Interviewer: What chemical problem does this site pose?

Designer: The target, an anti-sigma regulatory factor (Ser/Thr protein kinase) from an unclassified Fibrobacter, presents helices and loops where hydrophobic side chains lie among charged ones. An antibody Fv has to cover the greasy patches without stranding charges away from water.

Interviewer: The target sequence is: MASEKKTFPVQKESLSDVQEFVSLWAKNNDIGMKISTKLSICADEVVSNVVFYSGATELEITCSKENGMVTMSLRDNGKAFNPLTEVKEPDTTASAEEREIGGLGIFMVKKMMNSVSYERVQESNVLTMTIAI

The starting Fv is: VH: DVQLQESGPSLVKPSQTLSLTCSVTGDSILSDLWSWIRKFPGNRLEYMGFVFLDGDAKYNPSLKSRISITRDTSKNQYYLDLNSVTTEDTATYYCANRKGQYWGQGTLVTVSA VL: DIVLTQSPATLSVTPGNSVSLSCRASQSVGELLHWYQQKSHESPRLLIKYADILVSGIPSRFSGSGSGTDFTLSINSVETEDFGMYFCQQSANFPVTFGGGTKLEIK

The predicted pose of the binder on its target:
């Protein structure tokens, strides 16, 4: 109810299924339209990153509401990949911006959320986003 | 059944400000991010920018300092202001949502003396 | 800016034949490449999102493929209503950019 999670196969069809899960959770927890829209856009961007780049087979979305804060976490079983840093880290002749894949997406997430953090836990990537109600 | 409609002048003189309105019906402008795109003679499309839910906007660097995108949630409208126009700003202007699912019909704005 | 180069600039086809339209990106955009159709005096219409996902309501004769820098829009058995401009668009980096377009016209 206040905290729900769901696991999805990593595939293009899951993009719409994730949107349905996040939208229903937000509705059932009385999340206003502005915050619900931010959650949906951010979920779309981060799940797209997993679907198109990660090599994962499974992803899990967790949504929770506590103390006036919404937390949305994405866990995938793919290769270690930190979207917060990897678009700028490769030491090559091209600029980080020219080699950036999904850079607009992560920019939007950082703009719309109060916080975004990444952790590699065991064999999983975990991206955690928070936003105040 | 979301619909977008551009409105504003069809003729603007050089050095003036081009101002357009996008009216959104069928959904709240708080349900998406909203953009302005223009199409020049010769079929070149340029993404001008979009406005976030909090009223901040992100602009194409080619237009920074001249462009402002704003919104009014009580009217369910968002706006384009383009300052100091020249004849090179003659184009058809479209409003659209973030994912390009909904577009207005477009409005031709001619900049000439 | 990411430059999208579409080829050919003009493609003449007899209805019933199949065509492929090319879009090449100046750097990788992953699968964040989308296709639009624009007929005369109409607004752009989204056909394909994320390289190969057909948008609801778009006829199945349209399909997309590719990733990274090379992308293709295919139209199987072109119909008379398909003539017009086709644009690719990337959403990987800001500014969002469009290709120069391919005009599909009757032969």
């Amino acid at each position: 109810m206040a905290s729900e999670k769901k696991t999805f196969p990593v595939q293009k069809e899951s993009l719409s299924d994730v949107q349905e899960f996040v939208s229903l959770w937000a509705k059932n927890n009385d999340i206003g339209m502005k915050i619900s829209t931010k959650l949906s856009i951010c979920a779309d961007e981060v799940v797209s990153n997993v679907v198109f780049y990660s090599g994962a087979t499974e992803l899990e979305i967790t949504c929770s509401k506590e103390n006036g804060m919404v937390t949305m976490s994405l866990r995938d079983n793919g290769k270690a990949f930190n979207p917060l840093t990897e678009v700028k880290e490769p030491d090559t002749t091209a600029s980080a911006e020219e080699r950036e894949i999904g850079g607009l997406g992560i920019f939007m997430v950082k703009k719309m959320m109060n916080s975004v953090s990444y952790e590699r836990v065991q064999e999983s990537n975990v991206l955690t986003m928070t936003i105040a109600i | 059944d979301v619909q977008l409609q551009e409105s504003g002048p069809s003729l603007v003189k050089p050095s003036q400000t081009l101002s357009l309105t996008c009216s959104v019906t069928g959904d709240s402008i708080l349900s998406d991010l909203w953009s302005w795109i223009r199409k020049f003679p010769g079929n070149r499309l340029e993404y001008m920018g979009f406005v976030f839910l909090d009223g901040d906007a992100k602009y194409n660097p080619s237009l920074k300092s001249r462009i402002s995108i704003t919104r009014d949630t009580s009217k369910n409208q968002y706006y384009l202001d383009l300052n100091s126009v020249t004849t090179e700003d003659t184009a058809t202007y479209y409003c659209a949502n973030r994912k390009g699912q909904y577009w207005g019909q477009g409005t031709l704005v001619t900049v000439s003396a | 800016d990411i430059v999208l180069t579409q080829s050919p600039a003009t493609l003449s086809v007899t209805p019933g034949n199949s065509v492929s339209l090319s879009c090449r990106a100046s750097q990788s955009v992953g699968e964040l490449l989308h296709w639009y159709q624009q007929k005369s005096h109409e607004s752009p219409r989204l056909l394909i999102k994320y390289a190969d996902i057909l948008v609801s309501g778009i006829p199945s004769r349209f399909s997309g493929s590719g990733s990274g820098t090379d992308f293709t829009l295919s139209i199987n058995s072109v119909e008379t209503e398909d003539f017009g401009m086709y644009f690719c668009q990337q959403s990987a980096n800001f500014p969002v950019t469009f290709g120069g377009g391919t005009k599909l016209e009757i032969k």

Designer: Numbering runs sequentially along each chain, not by an antibody scheme. All structures and binding outcomes here are computed, not measured. Each mutant is compared with the template, the best design so far.

Interviewer: Which way does binding move with heavy-chain D54I plus light-chain F94Y?

Designer: Downward, by prediction. In CDR-H2, isoleucine rests against target K111, which aspartate only grazed. In CDR-L3, tyrosine contacts target I101 instead of L104. The pose shifts and neighboring CDR-H2 residues lose some packing, but neither substitution can be blamed alone.

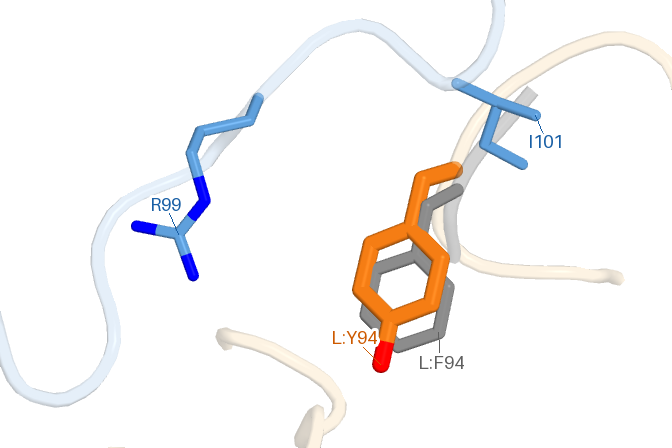
Light-chain F94Y near target R99 and I101, with the old binder overlaid on the new pose, the old side chain gray, the new orange and target residues blue. Only one of the repeated predictions is pictured each time, with dashes for its possible hydrogen bonds; the description keeps to bonds found in a majority of the models.

Interviewer: Does light-chain F94K enhance binding?

Designer: No, predicted binding is essentially unaltered. Lysine still lies against target L104, presumably through its hydrocarbon stem. Light-chain A92 loses its backbone hydrogen bonds to the target, while new contacts, including light-chain L32 against target F52, may compensate.

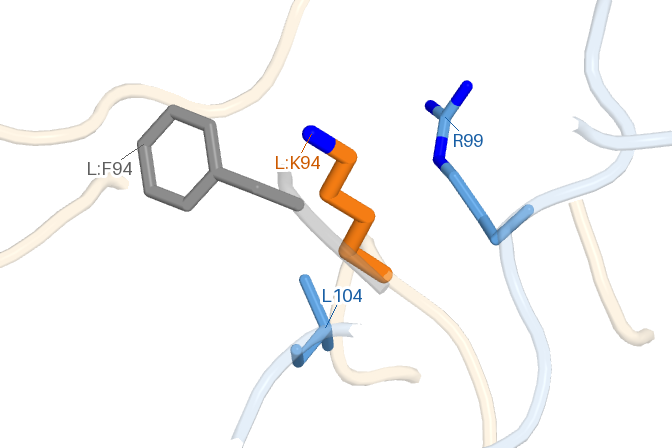
Light-chain F94K with target R99 and L104.

Interviewer: Should I expect heavy-chain L53F to boost binding?

Designer: No, expect a decline. This CDR-H2 leucine sits against target K34, T37 and K38; phenylalanine keeps the last two and trades K34 for I41. A branched side chain may fit this helix better than a flat ring.

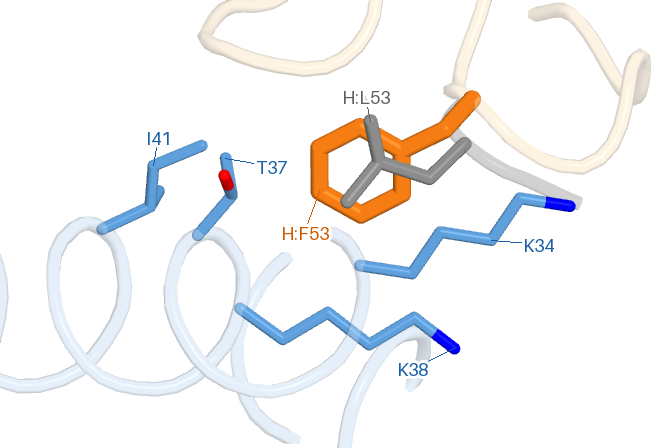
Heavy-chain L53F with target K34, T37, K38 and I41.

Interviewer: Would heavy-chain D56Y bind better or worse than the template?

Designer: Neither; it is predicted to be about the same, so the template stays. This CDR-H2 position gives up its salt bridge to target K111, but keeps packing there and reaches target F107. Added packing plausibly offsets the lost charge pair.

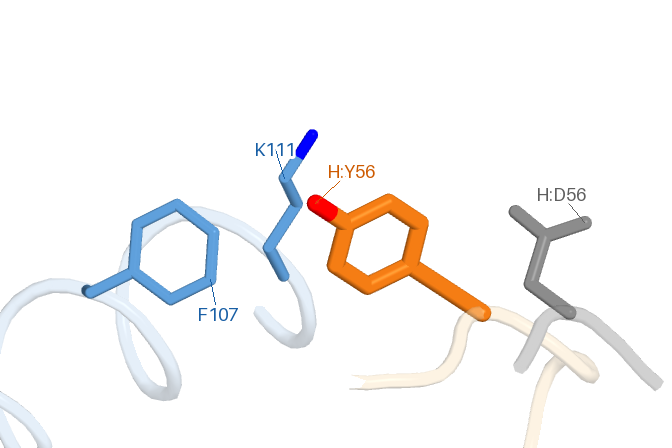
Heavy-chain D56Y with target F107 and K111.

Interviewer: Would I regret ordering heavy-chain S28Y with S31T?

Designer: Probably; computed binding gets worse. In CDR-H1, tyrosine contacts target M33 as serine did, and threonine settles against M33, where its predecessor only brushed M33 and T37. These contacts don't explain the decline.

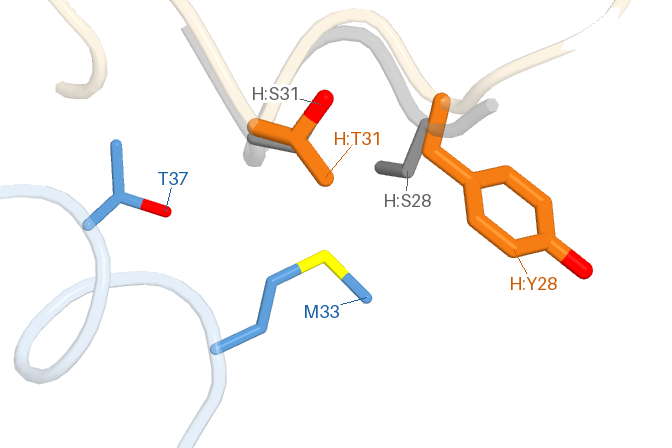
Heavy-chain S28Y and S31T with target M33 and T37.

Interviewer: Does heavy-chain K58I bind less well than the template?

Designer: No, it is predicted to bind better and becomes the template. Both side chains reach from CDR-H2 to target F107, but isoleucine brings no charge to that ring, which may make burial easier. Elsewhere, heavy-chain F52 gains target M108 and light-chain Y50 gains a backbone hydrogen bond to target K12, although heavy-chain R98 loses its salt bridge to target D44.

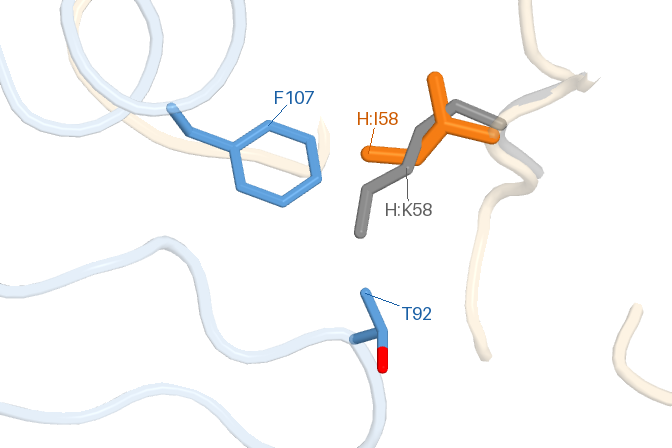
Heavy-chain K58I with target T92 and F107.

Interviewer: In which direction do heavy-chain K99F and light-chain F94L take binding?

Designer: Downward in the model. In CDR-H3, lysine's salt bridge to target D44 gives way to a glancing phenylalanine contact, though heavy-chain R98 regains D44 and leaves target M108. Light-chain F94, against target P90 in this template, becomes a leucine touching target L104 and F107. Losing the lysine may matter, but the pair doesn't isolate it.

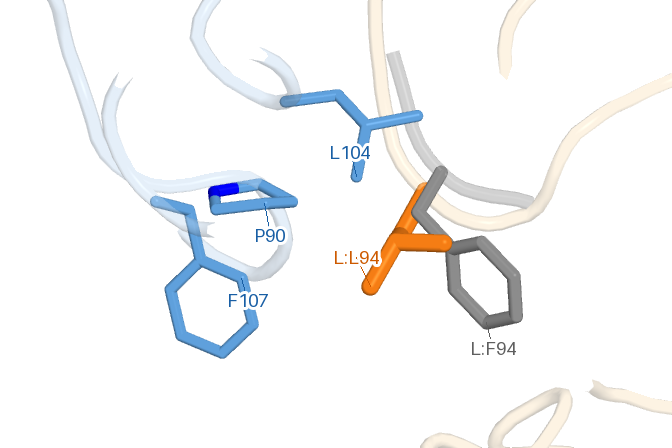
Light-chain F94L with target P90, L104 and F107.

Interviewer: Does heavy-chain F52K with L53F enhance binding?

Designer: No, it sharply reduces predicted binding. In the template, heavy-chain F52 covers target M108, K111 and M112, while its neighboring leucine meets target K34, T37 and K38. The mutant cannot be placed reliably, so its contacts are unknown. Lysine probably suits those methionines and that like charge poorly, but L53F is already unfavorable alone.

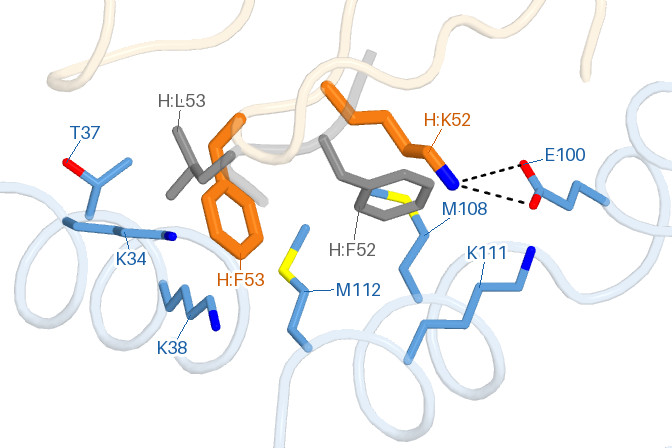
Heavy-chain F52K and L53F with target K34, T37, K38, E100, M108, K111 and M112.

Interviewer: Should I expect a boost from light-chain F94E?

Designer: No, expect a steep decline. Packing against target P90 disappears, and glutamate hardly reaches target L104. Since lysine is tolerated here in the earlier template, I suspect negative charge or a shorter hydrocarbon stem matters more than losing the ring.

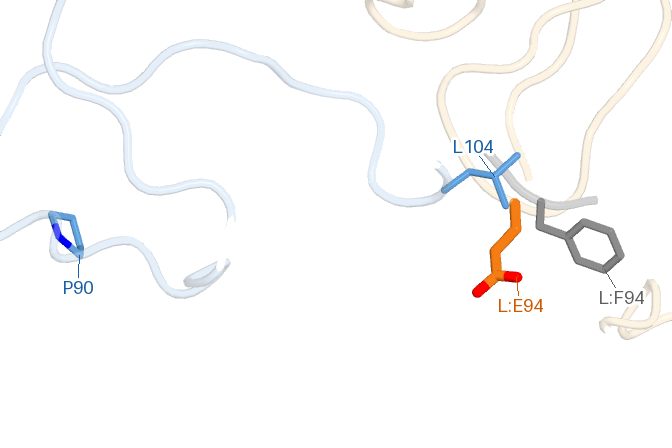
Light-chain F94E with target P90 and L104.

Interviewer: Is heavy-chain S31A better or worse than the template?

Designer: About the same computationally, and it isn't kept. Serine and alanine both merely skim target M33 and T37, suggesting that the hydroxyl contributes little.

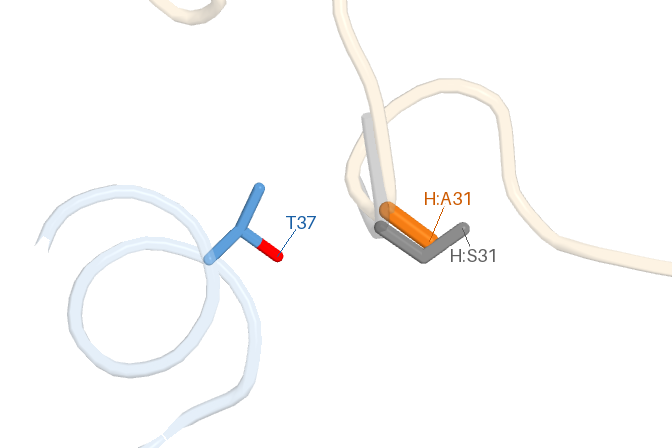
Heavy-chain S31A with target T37.

Interviewer: Is light-chain G30F with D52S an order I'd regret?

Designer: No, predicted binding improves, and both substitutions join the template. In CDR-L1, glycine scarcely reaches target Y53, whereas phenylalanine lies against Y53 and I101. In CDR-L2, a salt bridge to target K12 becomes a hydrogen bond. Heavy-chain F50 also gains target L104, heavy-chain D54 pairs with target K111, and heavy-chain R71 no longer sits near the like charge of target K34. The added hydrophobic cover is an attractive explanation, though the credit belongs to the pair.

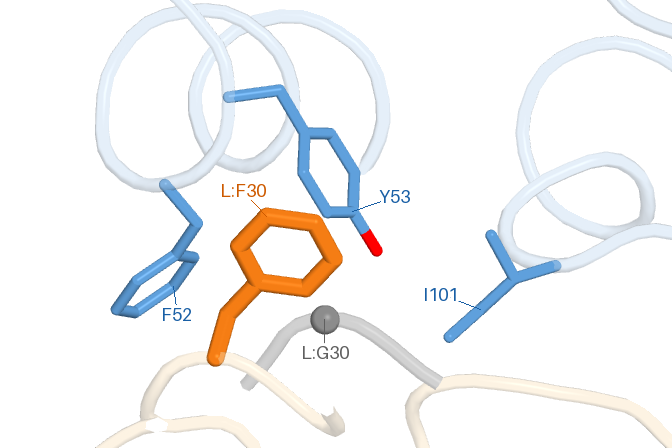
Light-chain G30F with target F52, Y53 and I101.

Interviewer: Does heavy-chain F52V with light-chain F30G bind less well?

Designer: Yes, far less well, by prediction. Valine makes no lasting contact where phenylalanine covered target M108, K111 and M112, and glycine surrenders the packing against target Y53 and I101. The pose shifts too. Removing both rings probably loosens separate anchors, though their shares are unknown.

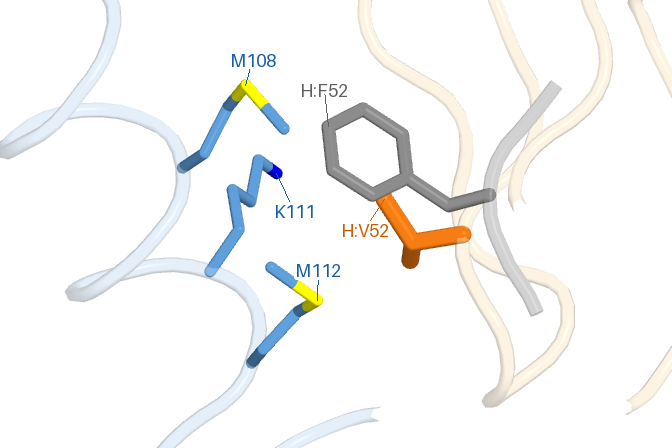
Heavy-chain F52V with target M108, K111 and M112.

Interviewer: Which way does light-chain S52E move binding?

Designer: Downward: modelled binding deteriorates. Glutamate replaces serine's hydrogen bond to target K12 with packing and a salt bridge. However, heavy-chain F50 loses target L104, light-chain A92 loses target I101, and heavy-chain R71 again approaches target K34. The local charge pair may come at the expense of the wider fit.

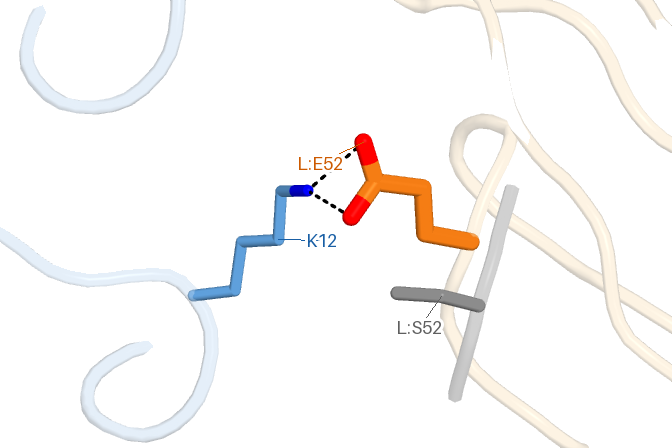
Light-chain S52E with target K12.

Interviewer: Does heavy-chain L33Y with light-chain N93T enhance binding?

Designer: No, a large reduction is predicted. The CDR-H1 tyrosine keeps leucine's contact with target I41, adding M108 and a hydrogen bond to E45, but heavy-chain R98 loses target M108. In CDR-L3, asparagine's packing against target I101 becomes a faint threonine contact with E100, while light-chain A92 and F94 lose target I101 and L104, respectively. Loosening that loop may outweigh the gains, though either substitution could be responsible.

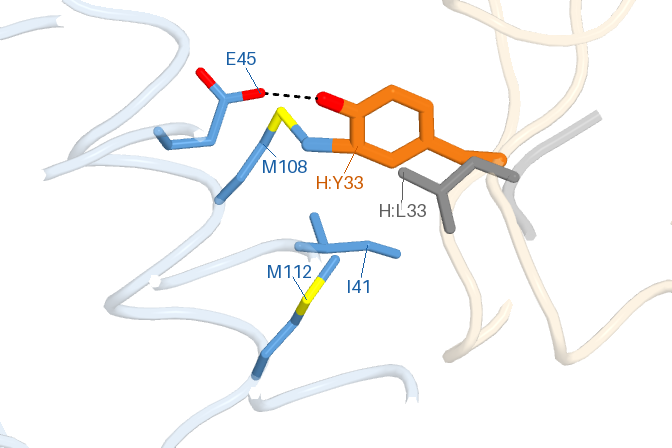
Heavy-chain L33Y with target I41, E45, M108 and M112.

Interviewer: Which design comes out best overall?

Designer: The one carrying heavy-chain K58I and light-chain G30F and D52S. It is predicted to bind far better than the start, with a confidently modelled interface. Its sequence is: VH: DVQLQESGPSLVKPSQTLSLTCSVTGDSILSDLWSWIRKFPGNRLEYMGFVFLDGDAIYNPSLKSRISITRDTSKNQYYLDLNSVTTEDTATYYCANRKGQYWGQGTLVTVSA VL: DIVLTQSPATLSVTPGNSVSLSCRASQSVFELLHWYQQKSHESPRLLIKYASILVSGIPSRFSGSGSGTDFTLSINSVETEDFGMYFCQQSANFPVTFGGGTKLEIK

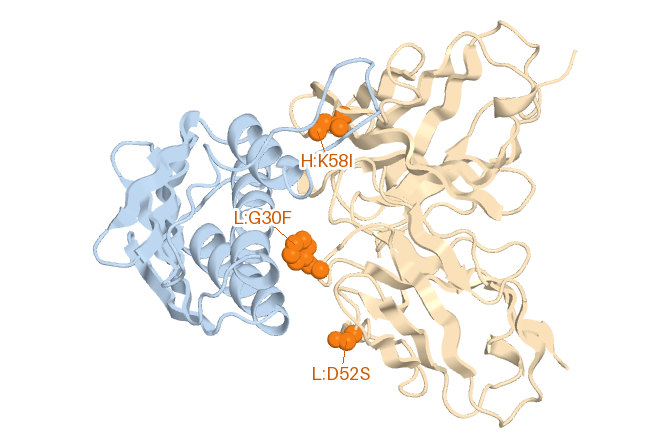
The final complex, with the target pale blue, the binder pale orange and side chains that differ from the start as orange spheres.

Interviewer: What does this target want from a binder?

Designer: The predictions favor hydrophobic cover from both chains. On the heavy-chain side, that means phenylalanine at 52 over target M108 and M112, isoleucine at 58 against target F107, and leucines at 33 and 53 along the helix bearing target T37 and I41. On the light-chain side, they favor phenylalanine at 30 against target Y53 and I101, together with a small, polar serine at 52 beside target K12, and CDR-L3 held against target I101 and L104. The best design also keeps positive heavy-chain R98 and K99 opposite target E45 and D44.

They disfavor glutamate at light-chain 52 or 94 and phenylalanine at heavy-chain 53. Replacing heavy-chain F52 looks risky, although that evidence comes only from double mutants. An extra salt bridge or hydrogen bond is no guarantee of better predicted binding when packing elsewhere is lost.